User: The target is a response regulator from Neokomagataea.

Target sequence: MTHSRTALVVEDDFIIRLCLTEFLEGEGFSVAEASGLEEVEAILDGGTTFDVLITDYYLTNSTGPEVVSAARKKQPSLPVIYISGNDVAPDGTSPLARHLTKPYALEDVLSAIDALTISSSR

Starting nanobody, numbered sequentially: QVQLQESGGGVVGPGGSLRLACAFSGRLDDIYMMAWFRQTPGEERDFVAAIFWRHGSTSYGDFVEGRFTITRDNAKNTVNLQMNFLKPEDTADYYCAAVEMDGGGIVYIYWGQGTQVTVSS

This is the structural model for those sequences.
């Protein structure tokens, strides 16, 4: 039995987080949810690993980069999708990161995941 | 332009039942999800229940513990919350929310005005 893909979704807006989670679960993902850095750290301390991290760039009490830094202590090559407004410049051509600009379609998240996991297939 | 109207709140004794309804005006085809939240003074809104339109899947907050059921009535454009075995802790303003998704996949969130539920001990 092949493993299902696992995602960590970090979004402080509960409704948006619920919708994205349901969408990804409908696509066969196993999803863990967090609203910010504190919850992410608790999940990571439990030993769970992920195939992708999806995070808002700005969160109520933390930032996406802080979340990514914490997760990559455990998984240095963890693929990441940042979600932001127009005020954040993309990091360019990183093979470990993609950037989606709000407003985005839920299907764009899936496309970004596929692009990251295809290019990192090892 | 999209409006939500909650109804069915009131006062009930512990162990009693109430049925909340949320009527939605607007295009039914664009609904992605409808949900109930609740709020007590000085606290953030708590998630109660959600129903996703396309598949009919549901989600519940942990405190619900099987006591509440969210359903939809497509003919009436309503979502209902059946609340059983009510406890004093369930006393709150209950808010309906709707999530629309347009043809481009963009999500829009709408809130109702709320309906008060009081479980007197």
């Amino acid at each position: 039995m092949t493993h299902s893909r696992t995602a960590l979704v970090v979004e402080d807006d509960f409704i948006i987080r619920l919708c994205l989670t349901e969408f990804l679960e409908g696509e066969g993902f196993s999803v863990a949810e967090a609203s910010g850095l504190e919850e992410v750290e608790a999940i990571l301390d439990g030993g769970t690993t992920f195939d992708v991290l999806i995070t808002d760039y700005y969160l109520t009490n933390s930032t996406g980069p802080e979340v990514v830094s914490a997760a990559r202590k455990k998984q240095p090559s963890l693929p990441v999708i940042y979600i932001s407004g127009n005020d954040v410049a993309p990091d360019g051509t990183s093979p470990l990161a993609r950037h989606l600009t709000k407003p985005y379609a839920l299907e764009d998240v899936l496309s970004a995941i596929d692009a990251l996991t295809i290019s990192s297939s090892r | 332009q999209v409006q939500l109207q909650e109804s069915g709140g009131g006062v009930v004794g512990p162990g009693g039942s109430l049925r909340l309804a949320c009527a939605f005006s607007g295009r039914l085809d664009d609904i992605y999800m409808m949900a109930w939240f609740r709020q007590t003074p000085g606290e953030e809104r708590d998630f109660v229940a959600a129903i996703f339109w396309r598949h009919g899947s549901t989600s519940y907050g942990d405190f619900v513990e099987g006591r509440f059921t969210i359903t939809r009535d497509n003919a009436k454009n309503t979502v209902n919350l059946q609340m059983n075995f009510l406890k004093p802790e369930d006393t709150a303003d209950y808010y309906c929310a709707a999530v629309e998704m347009d043809g481009g996949g963009i999500v829009y969130i709408y809130w109702g005005q709320g309906t008060q539920v009081t479980v007197s001990s």

All structures and binding effects here are computed, not measured.

Does Tyr32Leu/Gly104His help or harm predicted binding?

Advisor: It harms predicted binding. In the binder's CDR1, Tyr32 rests against target Cys19 and Leu106 and hydrogen-bonds to Glu22, whereas leucine keeps only Cys19. In CDR3, His104 merely grazes target Ala105 and Glu107. Losing the ring may matter, but the two swaps cannot be judged separately.

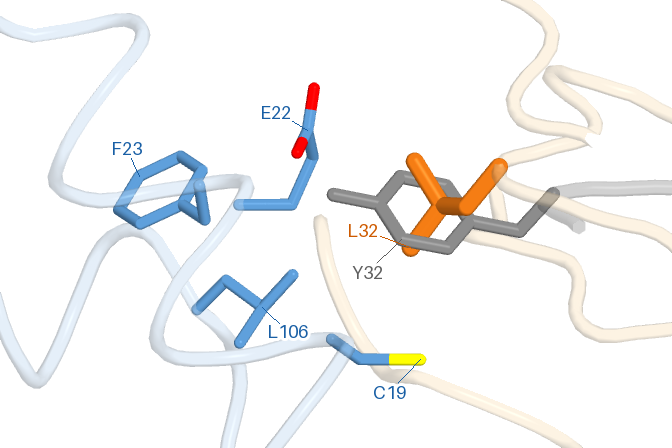
Tyr32Leu, with the old side chain gray, the new one orange, and target Cys19, Glu22, Phe23 and Leu106 blue. Dashes in these pictures mark polar contacts in a single prediction; a bond that most other predictions lack is treated as absent in the text.

User: Is Met33Tyr/Ile109Trp predicted to bind more strongly or weakly than the start?

Advisor: More weakly, by prediction, so the start remains the incumbent. Tyr33 keeps methionine's contacts with target Leu18 and Cys19 and adds a hydrogen bond to the Ile15 backbone. Trp109 meets target Ile15 and Ile16 as isoleucine does, while binder Val107 replaces Val99 against target Cys19. These contacts do not explain the decline.

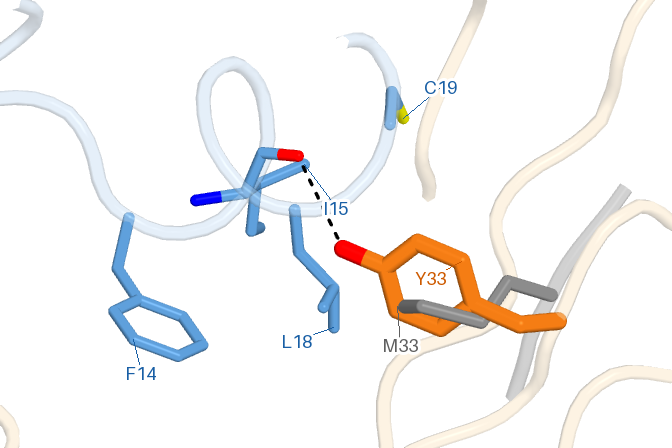
Met33Tyr beside target Phe14, Ile15, Leu18 and Cys19.

User: Evaluate Gly105Arg: better binder, worse or equivalent?

Advisor: A better predicted binder, and the new incumbent. Gly105 in CDR3 only skims the target, but arginine lies along the target loop of Pro103, Tyr104 and Ala105 and hydrogen-bonds to the Pro103 backbone. Binder Gly104 gains a backbone hydrogen bond with target Leu106, and binder Ile106 reaches target Cys19, though binder Ile109 leaves target Ile16. The long side chain probably helps anchor CDR3.

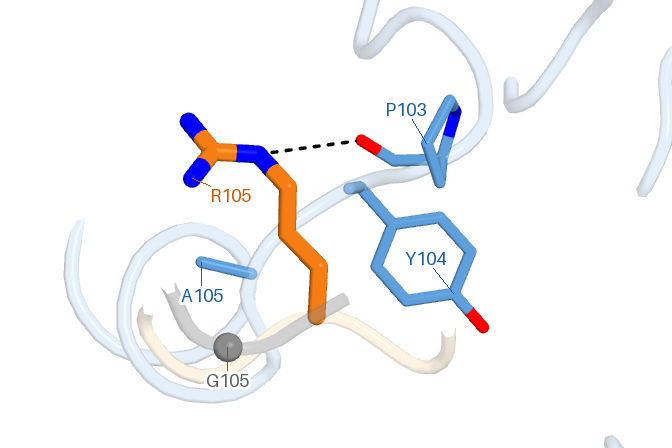
Gly105Arg beside target Pro103, Tyr104 and Ala105.

User: Does adding Gly104Phe help or harm?

Advisor: It harms modelled binding. Phenylalanine preserves the backbone bond to target Leu106 and adds contact with Glu107, so no lost contact accounts for the result. Perhaps this part of CDR3 needs glycine's flexibility.

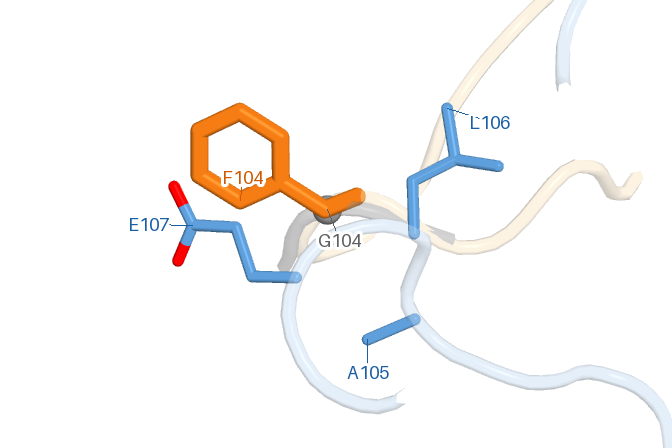
Gly104Phe with target Ala105, Leu106 and Glu107.

User: Is the Gly104Asp mutant stronger or weaker than the incumbent?

Advisor: Much weaker, as predicted binding goes. Aspartate also keeps the bond to target Leu106 and touches Ala105, but binder Arg105 no longer nestles against target Pro103. Beyond the loss of glycine, a negative charge near target Glu107 may carry an extra cost.

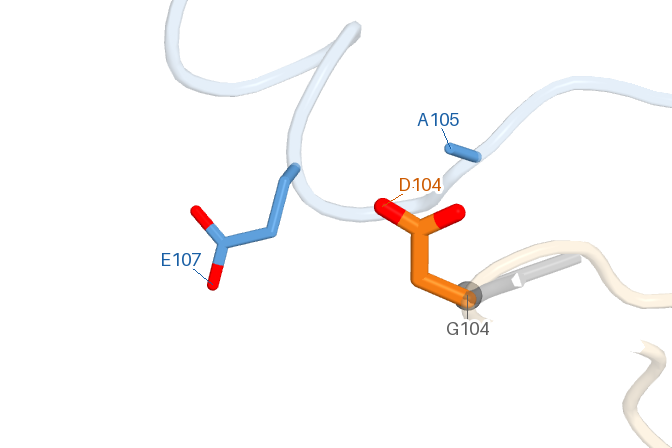
Gly104Asp with target Ala105 and Glu107.

User: How does Ala50Tyr rate: better, worse or equivalent?

Advisor: A far worse binder in the predictions. Ala50 in CDR2 hardly reaches target Leu18, while tyrosine presses against it and hydrogen-bonds to Glu22. However, binder Phe52 loses target Leu18 and Cys19, and binder Ser57 loses its hydrogen bond to target Glu22. The added ring seems to crowd out useful neighbors.

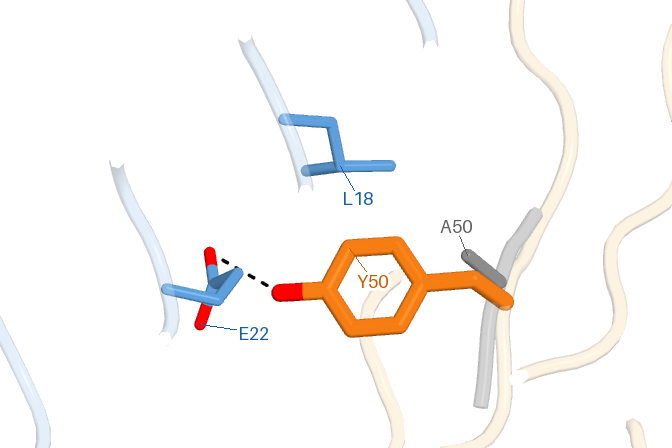
Ala50Tyr near target Leu18 and Glu22.

User: Tell me plainly whether Phe52Val helps or harms.

Advisor: It greatly harms predicted binding. Phe52 in CDR2 spans Leu18, Cys19 and Glu22 on a target helix, whereas valine just brushes Glu22. Binder Met33 and Ser59 pick up contacts with that glutamate as Ser57 lets go. Valine is probably too short to cover this surface.

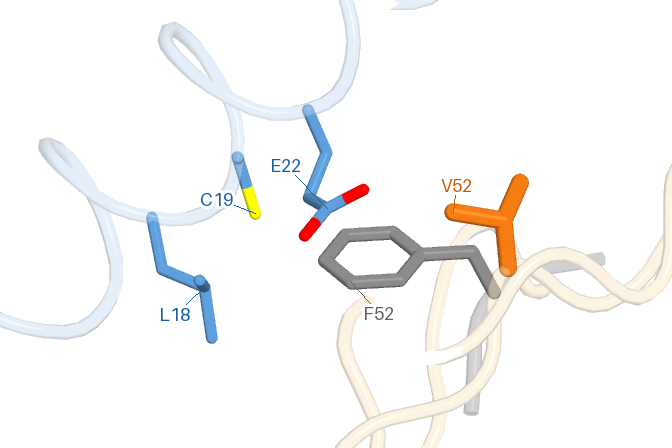
Phe52Val beside target Leu18, Cys19 and Glu22.

User: Is His55Arg a stronger or weaker binder?

Advisor: Stronger, by prediction, so it joins Arg105 in the incumbent. His55 in CDR2 sits at the edge of contact with target Glu22 and Gly26. Arginine forms a salt bridge with the former and settles against the latter. Its reach and positive charge appear to suit this acidic stretch of helix.

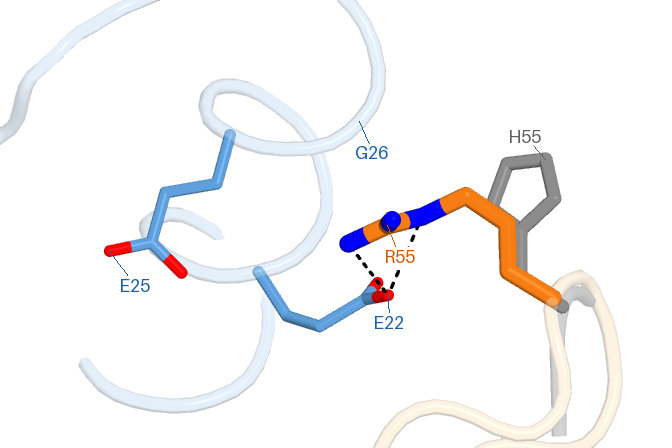
His55Arg with target Glu22, Glu25 and Gly26.

User: Evaluate Gly104Arg: better, worse or equivalent?

Advisor: A worse predicted binder. Arginine touches target Ala105 and makes a salt bridge with Glu107, but the backbone bond to Leu106 disappears, and binder Arg54 leaves target Phe23. Aromatic, acidic and basic replacements all fall short here, which suggests that glycine's small size or backbone freedom matters more than added contacts.

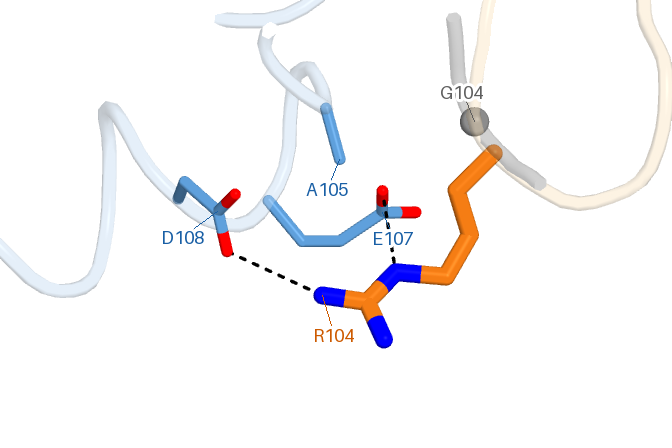
Gly104Arg near target Ala105, Glu107 and Asp108.

User: Does Phe52Met/Gly104Val help or harm?

Advisor: It severely harms expected binding. The incumbent has Phe52 against target Leu18, Cys19 and Glu22, and Gly104 bonded to target Leu106. The mutant cannot be placed reliably on the target, so its contacts are unknown, and neither swap can be singled out.

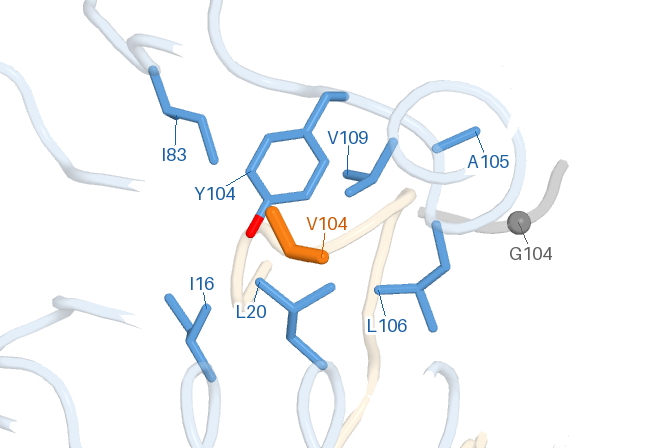
Gly104Val, laid onto the earlier design's pose, with target residues including Ile16, Tyr104, Ala105 and Leu106.

User: Is Tyr32Gly/Arg55Phe stronger or weaker than the incumbent?

Advisor: Weaker in modelled binding. Gly32 gives up tyrosine's contacts with target Cys19 and Leu106, and Phe55 gives up the salt bridge to target Glu22 and the contact with Gly26. Neither new residue engages the target consistently. Binder Met33 gains target Cys19 and binder Arg54 pairs with target Glu107, apparently without making up the difference.

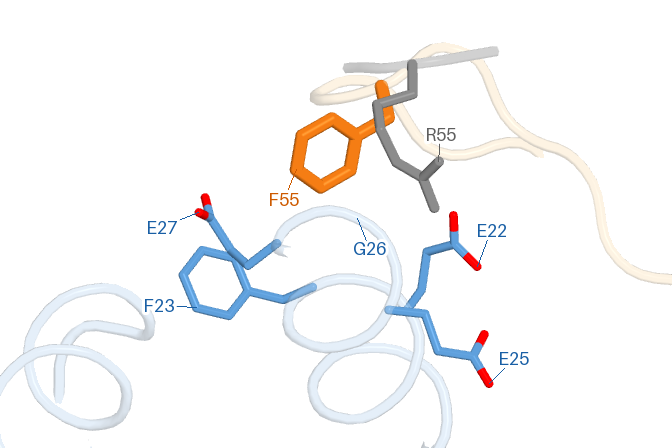
Arg55Phe with target Glu22, Phe23, Glu25, Gly26 and Glu27.

User: Is Tyr32Phe/Met101Leu better, worse or equivalent?

Advisor: Better in predicted binding, and both swaps enter the incumbent. By this stage Tyr32 touches target Cys19 and Leu106 without its original hydrogen bond. Phe32 keeps both and adds target Glu22 and Phe23, while Leu101 in CDR3 meets target Leu106 as methionine does. Binder Phe52 loses target Cys19, and binder Arg54 loses target Phe23. The ring may sit more snugly without its hydroxyl, but the credit belongs to the pair.

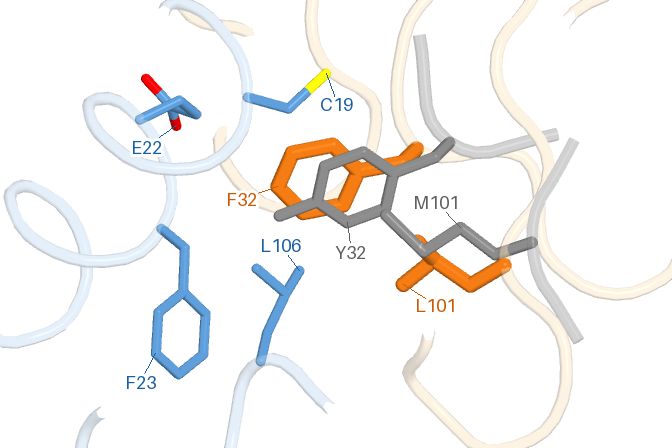
Tyr32Phe/Met101Leu beside target Cys19, Glu22, Phe23 and Leu106.

User: Does Leu101Trp help or harm?

Advisor: It harms computed binding. Tryptophan still meets target Leu106, and binder Phe52 regains target Cys19, but binder Phe32 slips off target Glu22. The bulkier side chain finds no new partner and may disturb nearby packing.

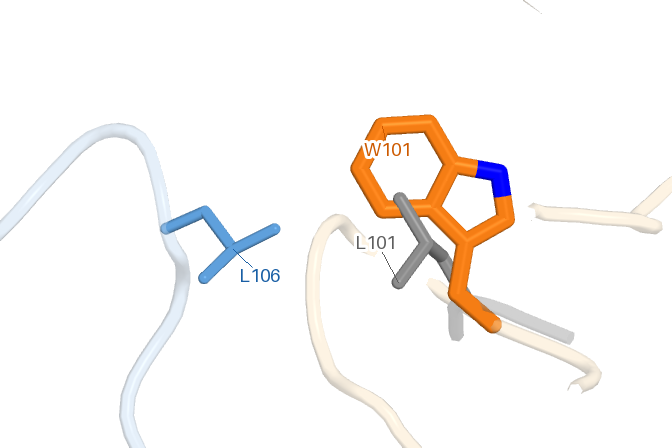
Leu101Trp beside target Leu106.

User: Is the Val99Phe/Arg105Gly mutant stronger or weaker?

Advisor: Far weaker, the predictions say. Removing Arg105 sacrifices its hold on target Pro103, Tyr104 and Ala105, and the backbone bond with target Leu106 shifts from binder Gly104 to Gly105. In CDR3, Phe99 keeps valine's contact with target Cys19 and adds Ile15, which binder Ile109 loses. This mutant alone cannot apportion the damage.

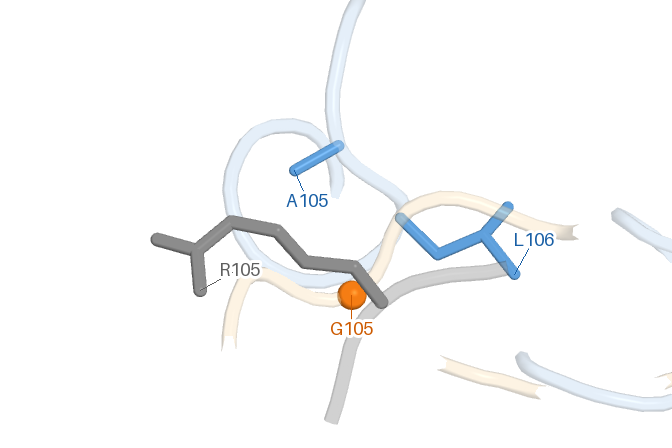
Arg105Gly, with the old binder laid onto the new pose, near target Ala105 and Leu106.

User: Evaluate Val99Phe alone: better, worse or equivalent?

Advisor: A far worse predicted binder, even with Arg105 present. Position 99 trades target Cys19 for Ile15, while binder Phe37, Leu101 and Ile109 lose target Phe14, Leu106 and Ile15, respectively. Such scattered losses suggest that the ring wedges the surfaces apart where valine fits.

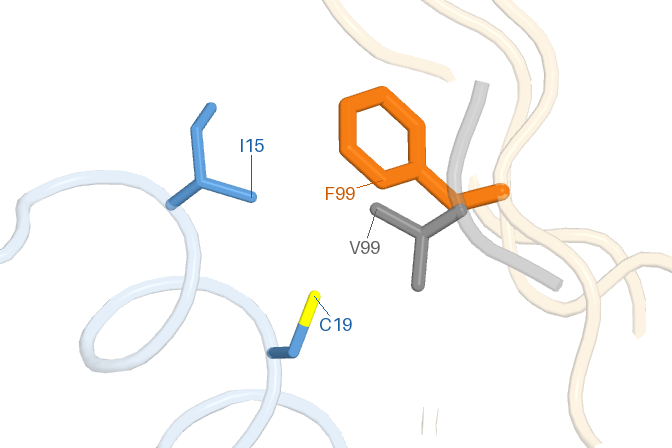
Val99Phe with target Ile15 and Cys19.

User: Tell me whether Arg55His/Leu101Phe helps or harms.

Advisor: It harms predicted binding greatly. Arg55 bridges to target Glu22 and lies against Glu25 and Gly26, whereas histidine makes no lasting contact. Phe101 retains target Leu106, but binder Phe32 loses target Glu22, as it does with Trp101. Lost charge and added bulk could both contribute.

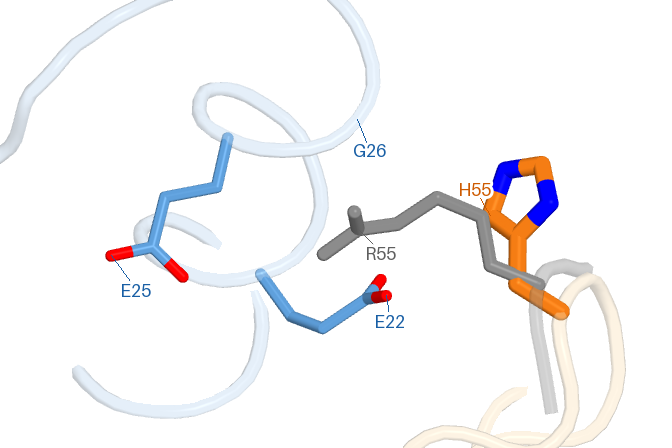
Arg55His near target Glu22, Glu25 and Gly26.

User: Is Phe52Ile stronger or weaker than the incumbent?

Advisor: Much weaker in expected binding. Isoleucine keeps target Glu22 but loses Leu18. That glutamate also loses its salt bridge with binder Arg55 and its contact with binder Phe32, gaining a hydrogen bond from binder Ser59. As with valine, a branched hydrophobic group seems a poor substitute for the flat ring.

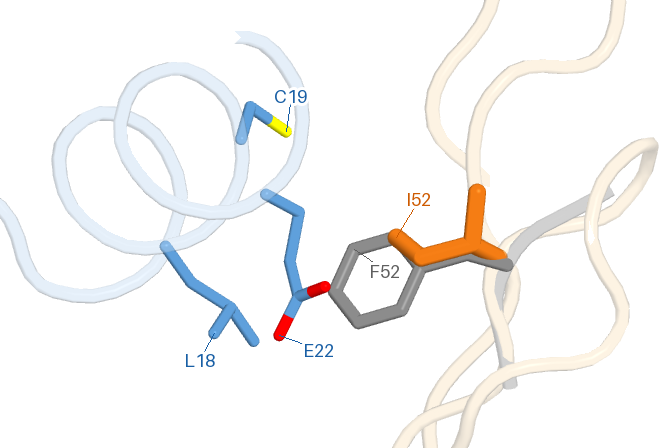
Phe52Ile beside target Leu18, Cys19 and Glu22.

User: Evaluate Arg55Asn/Ser57Lys: better, worse or equivalent?

Advisor: A worse binder by prediction, so the incumbent stands. Asn55 offers target Glu22 a hydrogen bond in place of the salt bridge and no longer reaches Glu25 or Gly26. Lys57 touches target Glu22 without serine's hydrogen bond, and binder Phe32 loses that residue too. Simply relocating the positive charge does not appear to reproduce the pairing.

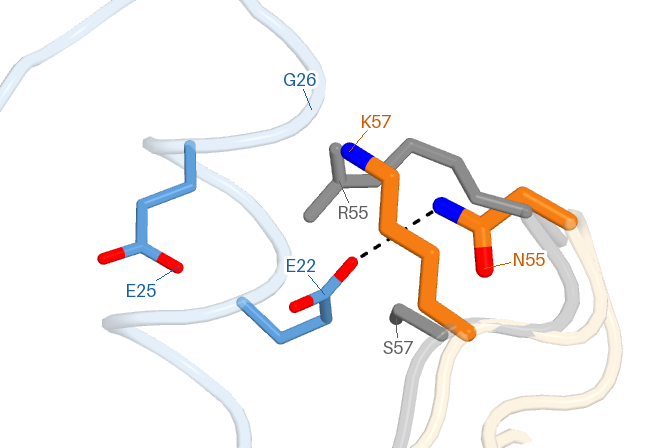
Arg55Asn/Ser57Lys with target Glu22, Glu25 and Gly26.

User: Which design comes out best overall?

Advisor: The one carrying Tyr32Phe/His55Arg/Met101Leu/Gly105Arg. It is predicted to bind far better than the start, and its interface is modelled with confidence.

Final sequence: QVQLQESGGGVVGPGGSLRLACAFSGRLDDIFMMAWFRQTPGEERDFVAAIFWRRGSTSYGDFVEGRFTITRDNAKNTVNLQMNFLKPEDTADYYCAAVELDGGRIVYIYWGQGTQVTVSS

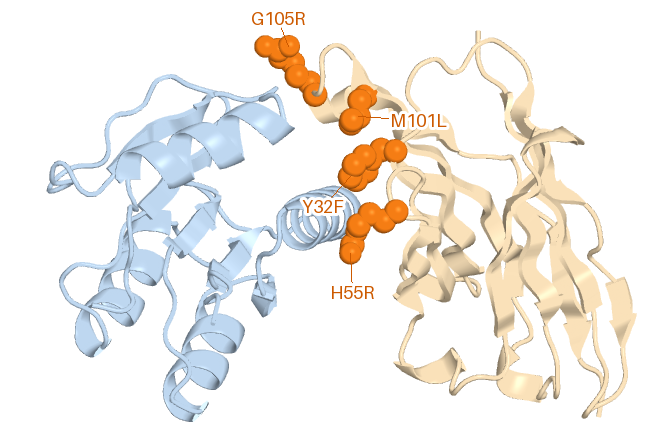
The whole final complex, with the target pale blue, the binder pale orange, and side chains that differ from the start as orange spheres.

User: What does this target want from a binder?

Advisor: The predictions favor close hydrophobic cover of target Phe14, Ile15, Ile16, Leu18, Cys19, Phe23 and Leu106. The binder supplies aromatic rings at 32 and 52 and moderately sized nonpolar side chains at Met33, Val99, Leu101, Ile106 and Ile109. Its framework residues Phe37, Phe47 and Trp111 complete the patch, though no swap tests them.

Around that patch, they favor well-placed polar contacts: binder Arg55 and Ser57 on target Glu22, binder Arg105 on the target Pro103 backbone, and binder Gly104 bonded to the target Leu106 backbone.

They disfavor replacing binder Gly104, shrinking Phe52, or putting large rings at 50, 99 or 101, and every mutant that gives up Arg55 also fares worse, though each carries a second swap. A new contact, even a salt bridge, can come with weaker predicted binding when existing ones are displaced.